# Mutating an antibody Fv against a Spo0E family phosphatase

The target was the Spo0E family sporulation regulatory protein-aspartic acid phosphatase from Bacillus sp. AFS073361.

Target sequence: MDLLYIYIKENVKKRQSREMQVVKMKRYNRHLLELEIEVIRSQLIKTASEKGISHPDVLSLSQLLDSRIIALQKSDSPTV

Starting Fv, numbered sequentially along each chain: VH: QVQLQESGAELMKPGASVKLSCKTSGYTFTDYEIEWLKQRPGHGLEWVGEINPKNGDTKYNEKFKGRATFTADTSSNMAYMQLSSLTTEDSAIYYCARGDEDNPLVFAYWGQGTSVTVSS VL: DIVMTQSPSSLSVSAGEKVTLSCKSSQSLIDEDYGVNLLAWYQQKPGQAPKLLIYGASFRYSGVPDRFTGSGSGTDFTLTISSVQAEDLAVYYCQNVNIPPTTFGAGTKLELK

Backbone model:
């Protein structure tokens, strides 16, 4: 068997394995951030209902929600 | 319904090799890695490694590299772990596990465990 | 490897008590890109496989009672059981859910007085 062929085949396999690991981690991390966003959204709605839409806590939660949505959009962008 | 069914208890002597099996059902076998874990009394859980049944790729915890070997048979939906050069420190319960559909890095599905006893 | 340190090693409580279990990691478990905590909790009853309780530090897995609450961030994490039931007697493990090798704490054994 050609040693060059074996070497090339092994390096292609190694690169593919690393790419799959990155995708798996990205799926998990993305899902967790999506869940966090939904929790913050629910808390924002509840706090506005209980304390009024102008309450400082509502502003803080709205700002937190915006930052988490921006983080999701930024992390989903392709990297070159 | 996702199920992982492991092989029965093993009584082994030091220096021998053992091959444990994990039969999967209720999902597409090639879509998820199979994880292997070791549990010794008083030492908690240790990750042994994983196999990707789609392409045969393996990752081993460095503590087990060279002694543990993972294989998978896609025609029978079976994953295997072989552990060689057994010592009394290999006496443990061994689990196969699979990740959750949405959270693939946490182990949502487990086999019932296989007890391996190594005694001189 | 990331070292996971659980405390206490064992705890004896009466039914209905609130308990708090500690898990500390040797490095931050926050993912730098997504800002999420890569920590899970498992419950293991005698003679059974571990059961996933909490993932992402604070999200209950399907079917887990709401008396189980995960909290914390970075290196310091807590599992709280608000009113311990007899069926909660188990060993609880935390897991670093990072790039291999994933690592577990040594566990906290919860016993009934």
């Amino acid at each position: 068997m050609d040693l060059l062929y074996i070497y090339i085949k092994e390096n292609v396999k190694k690169r593919q394995s690393r790419e799959m690991q990155v995708v798996k981690m990205k799926r998990y991390n993305r899902h967790l951030l999506e869940l966090e966003i939904e929790v913050i959204r629910s808390q924002l709605i509840k706090t506005a209902s209980e304390k009024g839409i102008s309450h400082p806590d509502v502003l803080s939660l709205s700002q937190l929600l915006d930052s988490r949505i921006i983080a999701l959009q930024k992390s989903d962008s392709p990297t070159v | 319904q996702v199920q992982l069914q492991e092989s029965g208890a093993e009584l082994m002597k030091p220096g021998a090799s053992v091959k444990l099996s994990c039969k999967t059902s209720g999902y597409t076998f090639t879509d998820y890695e199979i994880e292997w874990l070791k549990q010794r009394p008083g030492h908690g859980l240790e990750w042994v490694g994983e196999i990707n049944p789609k392409n045969g790729d393996t990752k081993y915890n460095e503590k087990f590299k060279g002694r543990a070997t993972f294989t998978a048979d896609t025609s029978s939906n079976m994953a295997y772990m072989q552990l060689s050069s057994l010592t009394t420190e290999d006496s443990a319960i061994y689990y196969c596990a699979r990740g959750d559909e949405d959270n693939p890095l946490v182990f949502a599905y487990w086999g019932q465990g296989t007890s391996v006893t190594v005694s001189s | 490897d990331i070292v996971m340190t659980q405390s206490p090693s064992s705890l004896s409580v009466s039914a209905g008590e609130k308990v708090t279990l500690s898990c500390k990691s040797s490095q931050s478990l926050i993912d730098e890109d997504y800002g999420v905590n890569l920590l899970a909790w498992y419950q293991q009853k005698p003679g059974q496989a571990p059961k996933l309780l909490i993932y992402g530090a604070s999200f209950r897995y399907s079917g887990v009672p709401d008396r189980f609450t995960g909290s914390g961030s970075g290196t310091d994490f807590t599992l709280t059981i608000s009113s311990v039931q007899a069926e909660d007697l188990a060993v609880y493990y935390c897991q670093n859910v990072n790039i291999p090798p994933t690592t577990f704490g040594a566990g906290t054994k919860l016993e009934l007085k």

All structures and effects on binding were computed rather than measured.

## Design 1: heavy-chain Leu105Lys + light-chain Val36Ala + Gly56Tyr

Heavy-chain Leu105 lay against target Lys24, Met25 and Tyr28. Light-chain Val36 contacted target Asn29, Leu32 and Leu33, while Gly56 grazed Tyr28 and Leu32. The design was predicted to bind more weakly than its parent, the starting Fv. It could not be placed reliably, though lost hydrophobic packing was a plausible cause.

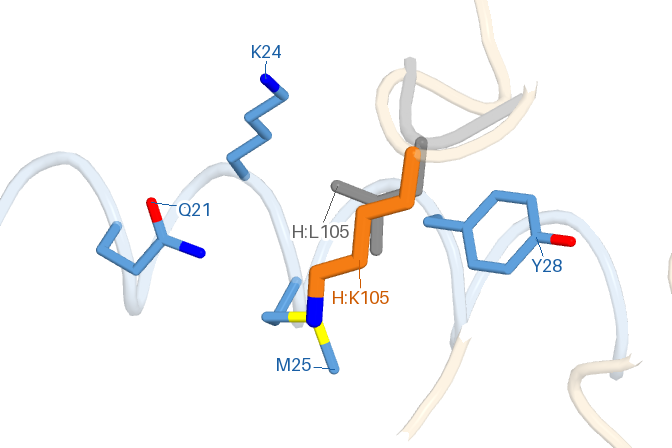
Heavy-chain Leu105Lys on the parent's pose, with the old side chain gray, the new orange, and target Gln21, Lys24, Met25 and Tyr28 blue. Here and below, any dashes link polar atoms that lie close in one sampled model; only those that persist from model to model count as bonds in the text.

## Design 2: heavy-chain Asn55Val + Gly56Asn + light-chain Pro100Glu

Heavy-chain Asn55 brushed target Lys13 and Met20; the other two residues had no lasting contacts. Predicted binding was stronger, and this design became the parent. Asn56 made a backbone hydrogen bond with target Lys13, and heavy-chain Asp57 gained packing against target Ser17. Val55 and Glu100 only skimmed the target. The added contacts may have helped, but no mutation could be credited alone.

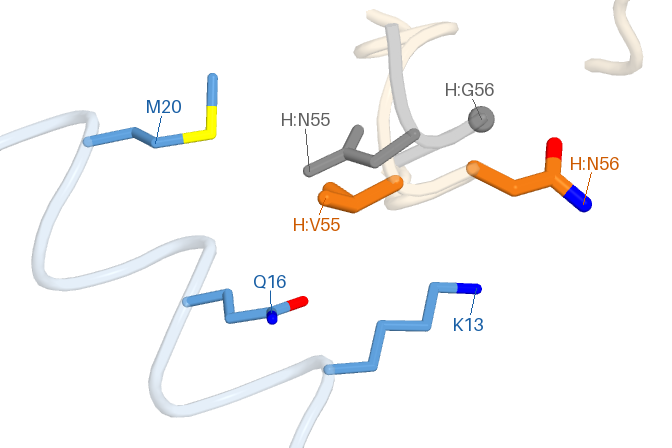
Heavy-chain Asn55Val + Gly56Asn near target Lys13, Gln16 and Met20.

## Design 3: heavy-chain Asp102Ile + light-chain Asn37Pro + Gly56Met

Heavy-chain Asp102 rested on target His31. Both light-chain residues grazed target Leu32, and Gly56 also Tyr28. The design came out far behind in the prediction, with no dependable structure to explain why.

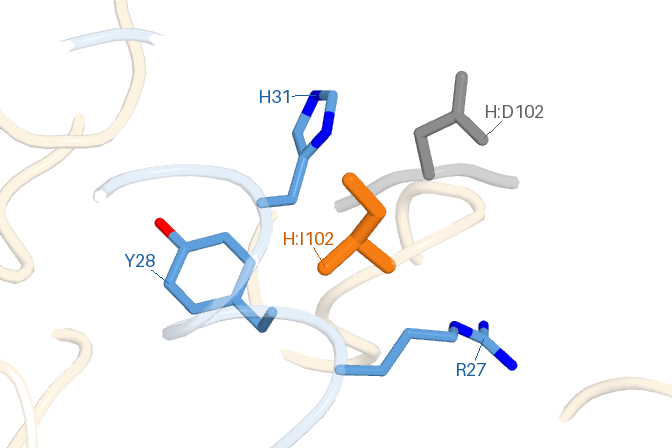
Heavy-chain Asp102Ile on the parent's pose, near target Arg27, Tyr28 and His31.

## Design 4: light-chain Tyr34Asp

Tyr34 nestled against target Asn29, Arg30, Leu33 and Ser75, with a backbone hydrogen bond to Arg68. The mutation was predicted to impair binding severely. Its contacts were uncertain, but a short, charged aspartate probably could not replace the ring's broad packing surface.

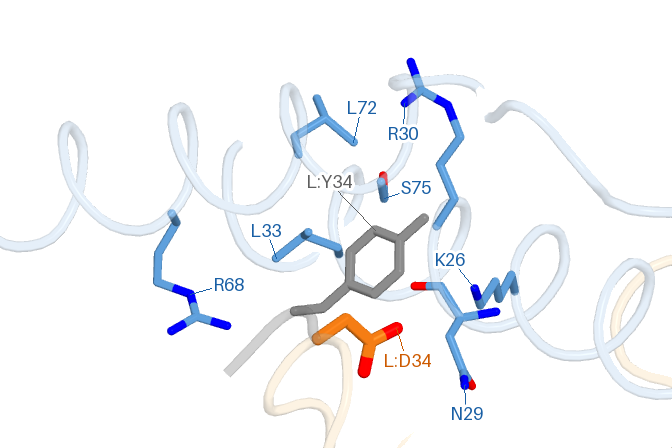
Light-chain Tyr34Asp among target Asn29, Arg30, Leu33 and Ser75.

## Design 5: heavy-chain Glu33Lys

Glu33 formed a salt bridge with target Lys24. With the charge reversed, the design was predicted to bind much more tightly and became the parent.

Lys33 lay against target Gln21. Heavy-chain Asn52 gained a hydrogen bond to target Ser17, and Val55 settled against target Lys13 and Lys14. Meanwhile, heavy-chain Asp57 and Asp102 let go of target Ser17 and His31, respectively. Such scattered changes suggested that the heavy chain had shifted into a fit worth more than the salt bridge.

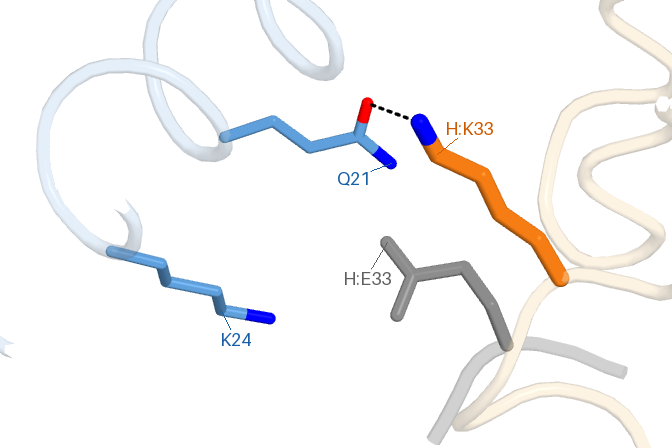
Heavy-chain Glu33Lys beside target Gln21 and Lys24.

## Design 6: light-chain Leu38Pro

Leu38 touched target Asn29. Predicted binding was far weaker with proline, and no reliable pose emerged. Proline restricts the backbone and lacks an amide hydrogen, so it may have distorted CDR-L1.

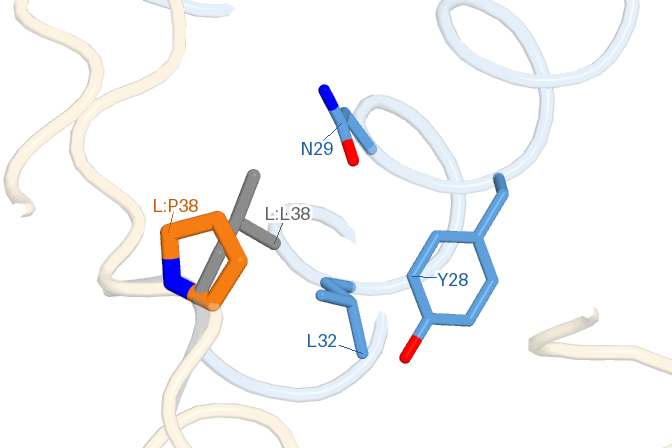
Light-chain Leu38Pro on the parent's pose, near target Tyr28, Asn29 and Leu32.

## Design 7: heavy-chain Val55Tyr + Pro104Val + light-chain Tyr34Ile

Heavy-chain Val55 contacted target Lys13, Lys14 and Ser17, while Pro104 had no steady partner. Light-chain Tyr34 by now also touched target Leu72 and hydrogen-bonded to Asp76. The combination fell far behind in the prediction. Its placement was unresolved, and the missing ring at 34 was only one possible cause.

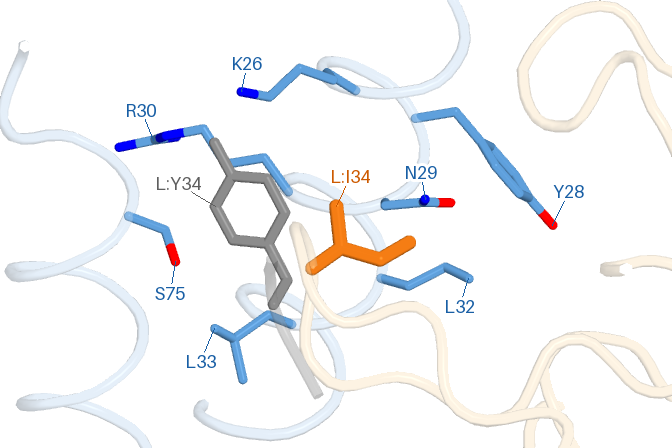
Light-chain Tyr34Ile on the parent's pose, near target Asn29, Arg30 and Leu33.

## Design 8: light-chain Tyr34Asp

This mutation recurred in the Lys33 parent, where Tyr34's partners included target Leu33, Leu72 and Asp76. Predicted binding was again much weaker, with no trustworthy pose. Besides losing packing, aspartate may have been repelled by target Asp76.

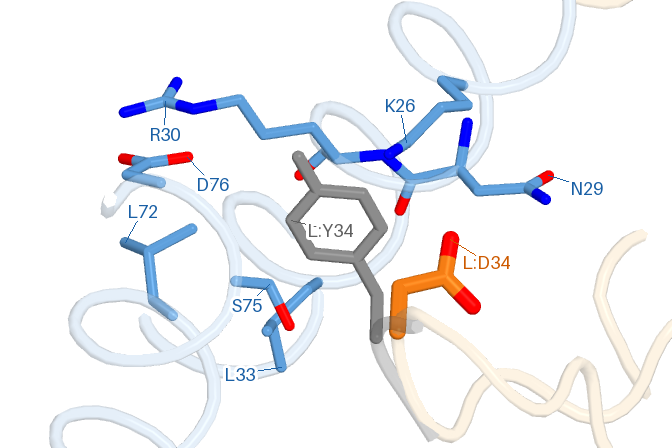
Light-chain Tyr34Asp on the parent's pose, near target Leu33, Leu72 and Asp76.

## Design 9: heavy-chain Asn52Ser + light-chain Tyr34Phe + Gly35Ala

Asn52 hydrogen-bonded to target Ser17 and Tyr34 to target Asp76, while Gly35 had a backbone hydrogen bond with target Arg68. The mutations were predicted to impair binding greatly.

Phe34 kept most of the packing and Ala35 the backbone bond, but the Asp76 bond vanished and Ser52 merely brushed target Gln21. Light-chain Asp33 also lost its backbone bond with target Ser75. These polar contacts probably mattered, though their separate contributions were unknown.

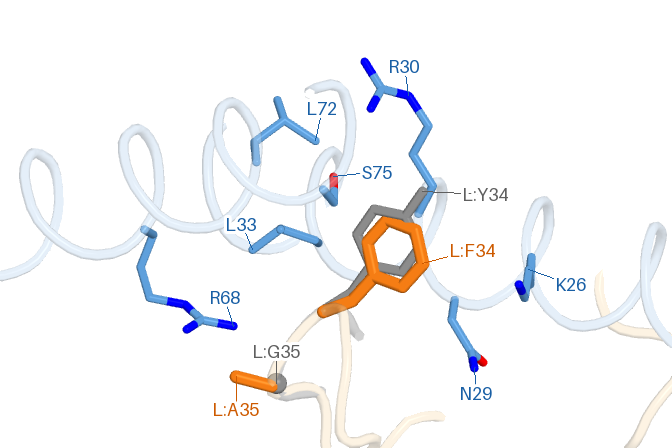
Light-chain Tyr34Phe + Gly35Ala near target Asn29, Leu33, Arg68 and Ser75.

## Design 10: heavy-chain Asp100Trp

Asp100, in CDR-H3, had no persistent target contact. Tryptophan came out ahead in the prediction and was carried forward. It packed against target Tyr28, while heavy-chain Asp102 gained a salt bridge with target Arg27, packing against Lys24 and a backbone hydrogen bond with Gln21. The large ring likely supplied aromatic contact and helped position the loop.

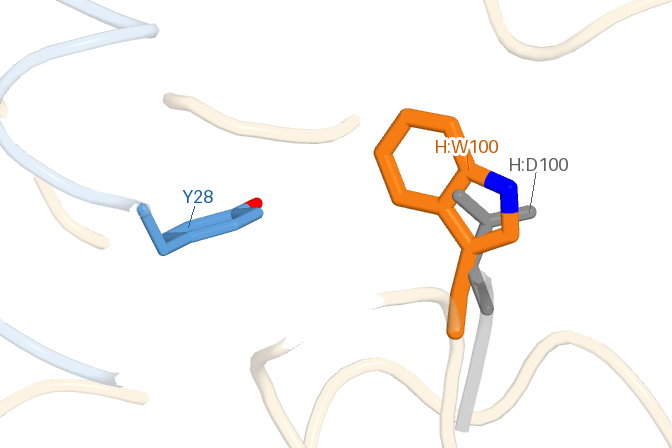
Heavy-chain Asp100Trp beside target Tyr28.

## Design 11: heavy-chain Asp57Asn + light-chain Tyr34Asn + Phe59Trp

Asp57 touched target Lys14 and formed a salt bridge with Arg18. Tyr34 held its earlier contacts, and Phe59 covered target Leu32, Leu35 and Glu36. The design was predicted to bind far more weakly. No clear structure resulted, but losing either the charge at 57 or the ring at 34 could have contributed.

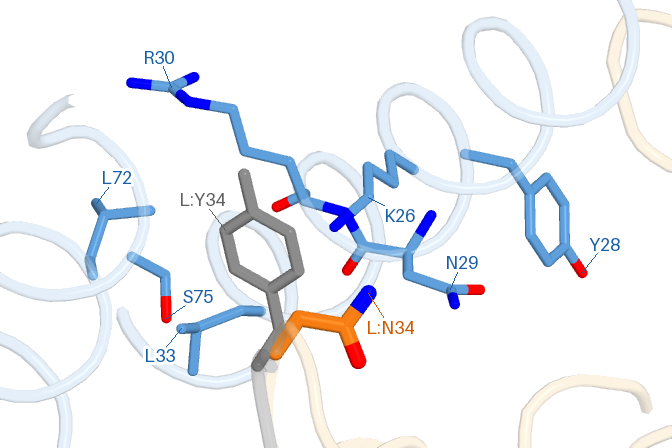
Light-chain Tyr34Asn on the parent's pose, near target Asn29, Arg30 and Leu33.

## Design 12: heavy-chain Val55Gln + light-chain Tyr34Asn + Gly35Phe

Val55 sat against target Lys13, Lys14 and Ser17, and both light-chain residues had backbone hydrogen bonds with target Arg68. Predicted binding was much weaker. The new contacts were uncertain; removing the tyrosine and adding bulk next door may have unseated CDR-L1.

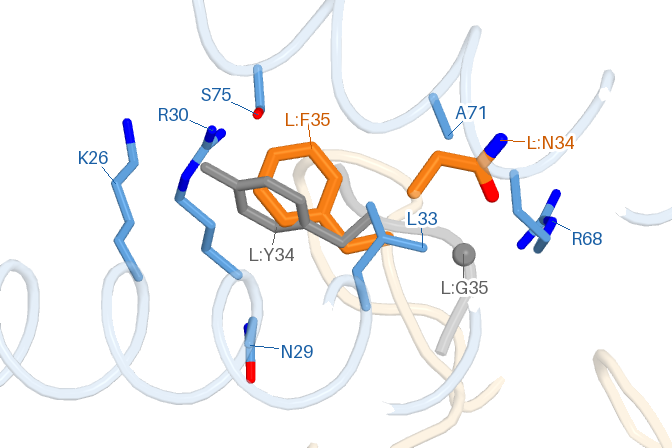
Light-chain Tyr34Asn + Gly35Phe near target Leu33, Arg68, Ala71 and Ser75.

## Design 13: light-chain Phe59Tyr

Phe59 lay across target Leu32, Leu35 and Glu36. Predicted binding was about the same, so the parent stayed. Tyr59 kept the leucine contacts and hydrogen-bonded to the backbone of target Glu36. That bond perhaps only repaid the cost of stripping water from the hydroxyl.

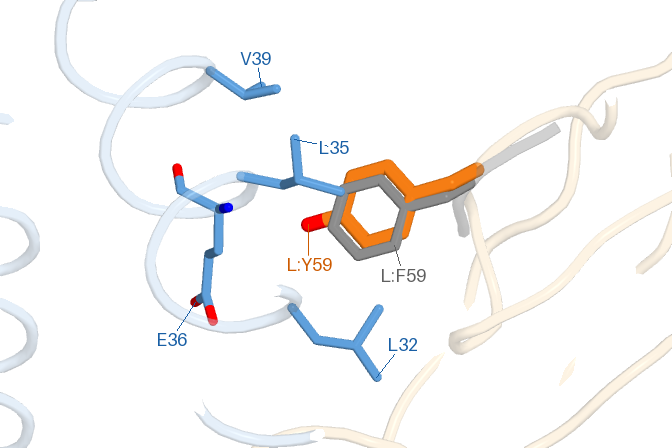
Light-chain Phe59Tyr beside target Leu32, Leu35, Glu36 and Val39.

## Design 14: heavy-chain Asp57Glu + Asp102Glu + light-chain Phe59Thr

Asp57 and Asp102 paired with target Arg18 and Arg27, respectively, and Phe59 covered target Leu32 and Leu35. This design finished far behind in the prediction and could not be placed with confidence. Longer acids may have misaligned the salt bridges, or threonine may have left the leucines uncovered.

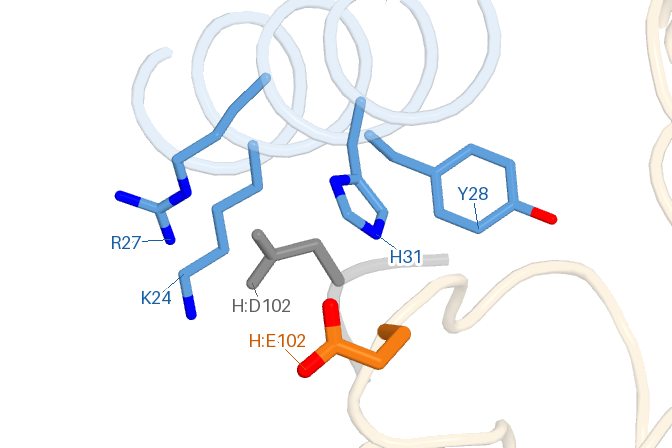
Heavy-chain Asp102Glu on the parent's pose, near target Lys24, Arg27 and Tyr28.

## Design 15: heavy-chain Asp102Tyr

Asp102 engaged target Gln21, Lys24 and Arg27. Tyrosine was predicted to impair binding. It leaned on target Tyr28 instead, as did light-chain Tyr55, and heavy-chain Pro104 moved from target Gln21 to Met25. The new packing apparently did not make up for the lost salt bridge and backbone bond.

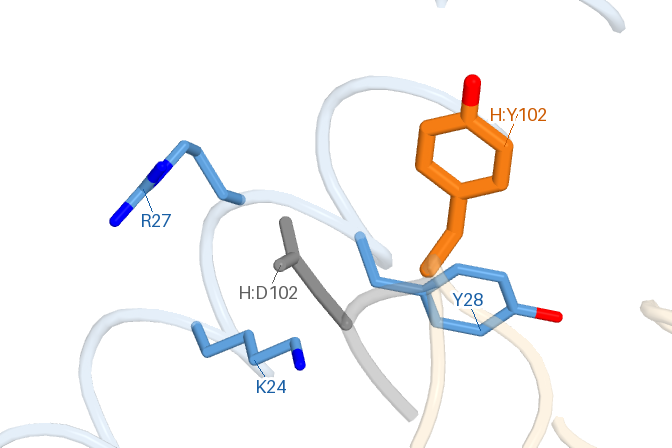
Heavy-chain Asp102Tyr near target Lys24, Arg27 and Tyr28.

## Design 16: heavy-chain Val55Ala + Asn103Pro + light-chain Asp33Pro

Val55 contacted target Lys13, Lys14 and Ser17, Asn103 touched target Met25 and Tyr28, and Asp33 formed a salt bridge with target Lys26. Predicted binding was far weaker. Ala55 scarcely reached its partners, Pro103 retained only Met25, and Pro33 held target Ser75 but lacked the salt bridge. Heavy-chain Asp102 and Pro104 also lost contacts with target Gln21. Any of these losses may have contributed.

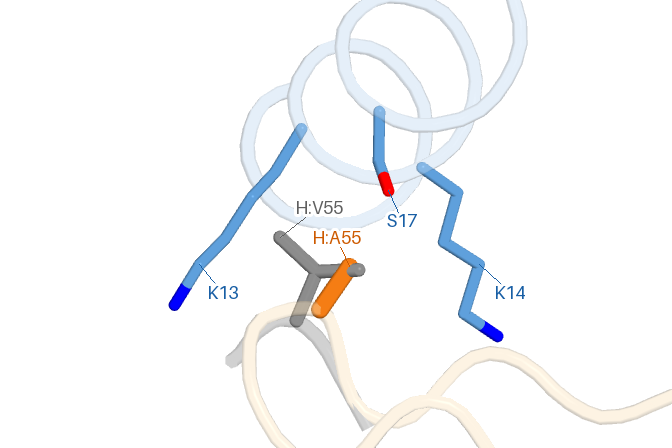
Heavy-chain Val55Ala near target Lys13, Lys14 and Ser17.

## The resulting Fv

Design 10 was the best overall and was predicted to bind far more tightly than the start. It carried heavy-chain Glu33Lys + Asn55Val + Gly56Asn + Asp100Trp and light-chain Pro100Glu.

Final sequence: VH: QVQLQESGAELMKPGASVKLSCKTSGYTFTDYKIEWLKQRPGHGLEWVGEINPKVNDTKYNEKFKGRATFTADTSSNMAYMQLSSLTTEDSAIYYCARGWEDNPLVFAYWGQGTSVTVSS VL: DIVMTQSPSSLSVSAGEKVTLSCKSSQSLIDEDYGVNLLAWYQQKPGQAPKLLIYGASFRYSGVPDRFTGSGSGTDFTLTISSVQAEDLAVYYCQNVNIEPTTFGAGTKLELK

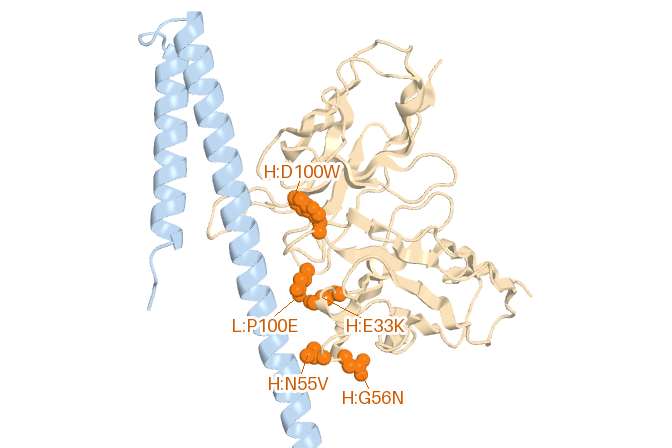
The final complex, with the target pale blue, the binder pale orange and the mutated side chains as orange spheres.

## What this target wants from a binder

In the light chain, the predictions favored Tyr34, whose ring packed around target Leu33 and whose hydroxyl could reach target Asp76. Every design that replaced it fell far behind, although only aspartate was tested alone. Position 59 accepted phenylalanine or tyrosine over target Leu32 and Leu35.

In the heavy chain, they favored lysine at 33 beside target Gln21, tryptophan at 100 against target Tyr28, and aspartate at 102 for target Arg27. Combined mutations gave less direct support to polar Asn52, compact hydrophobic Val55 and acidic Asp57 along the target helix from Lys13 to Arg18.

The predictions argued against proline at light-chain 38, against shrinking light-chain Tyr34, and against trading the heavy-chain Asp102 salt bridge for aromatic bulk.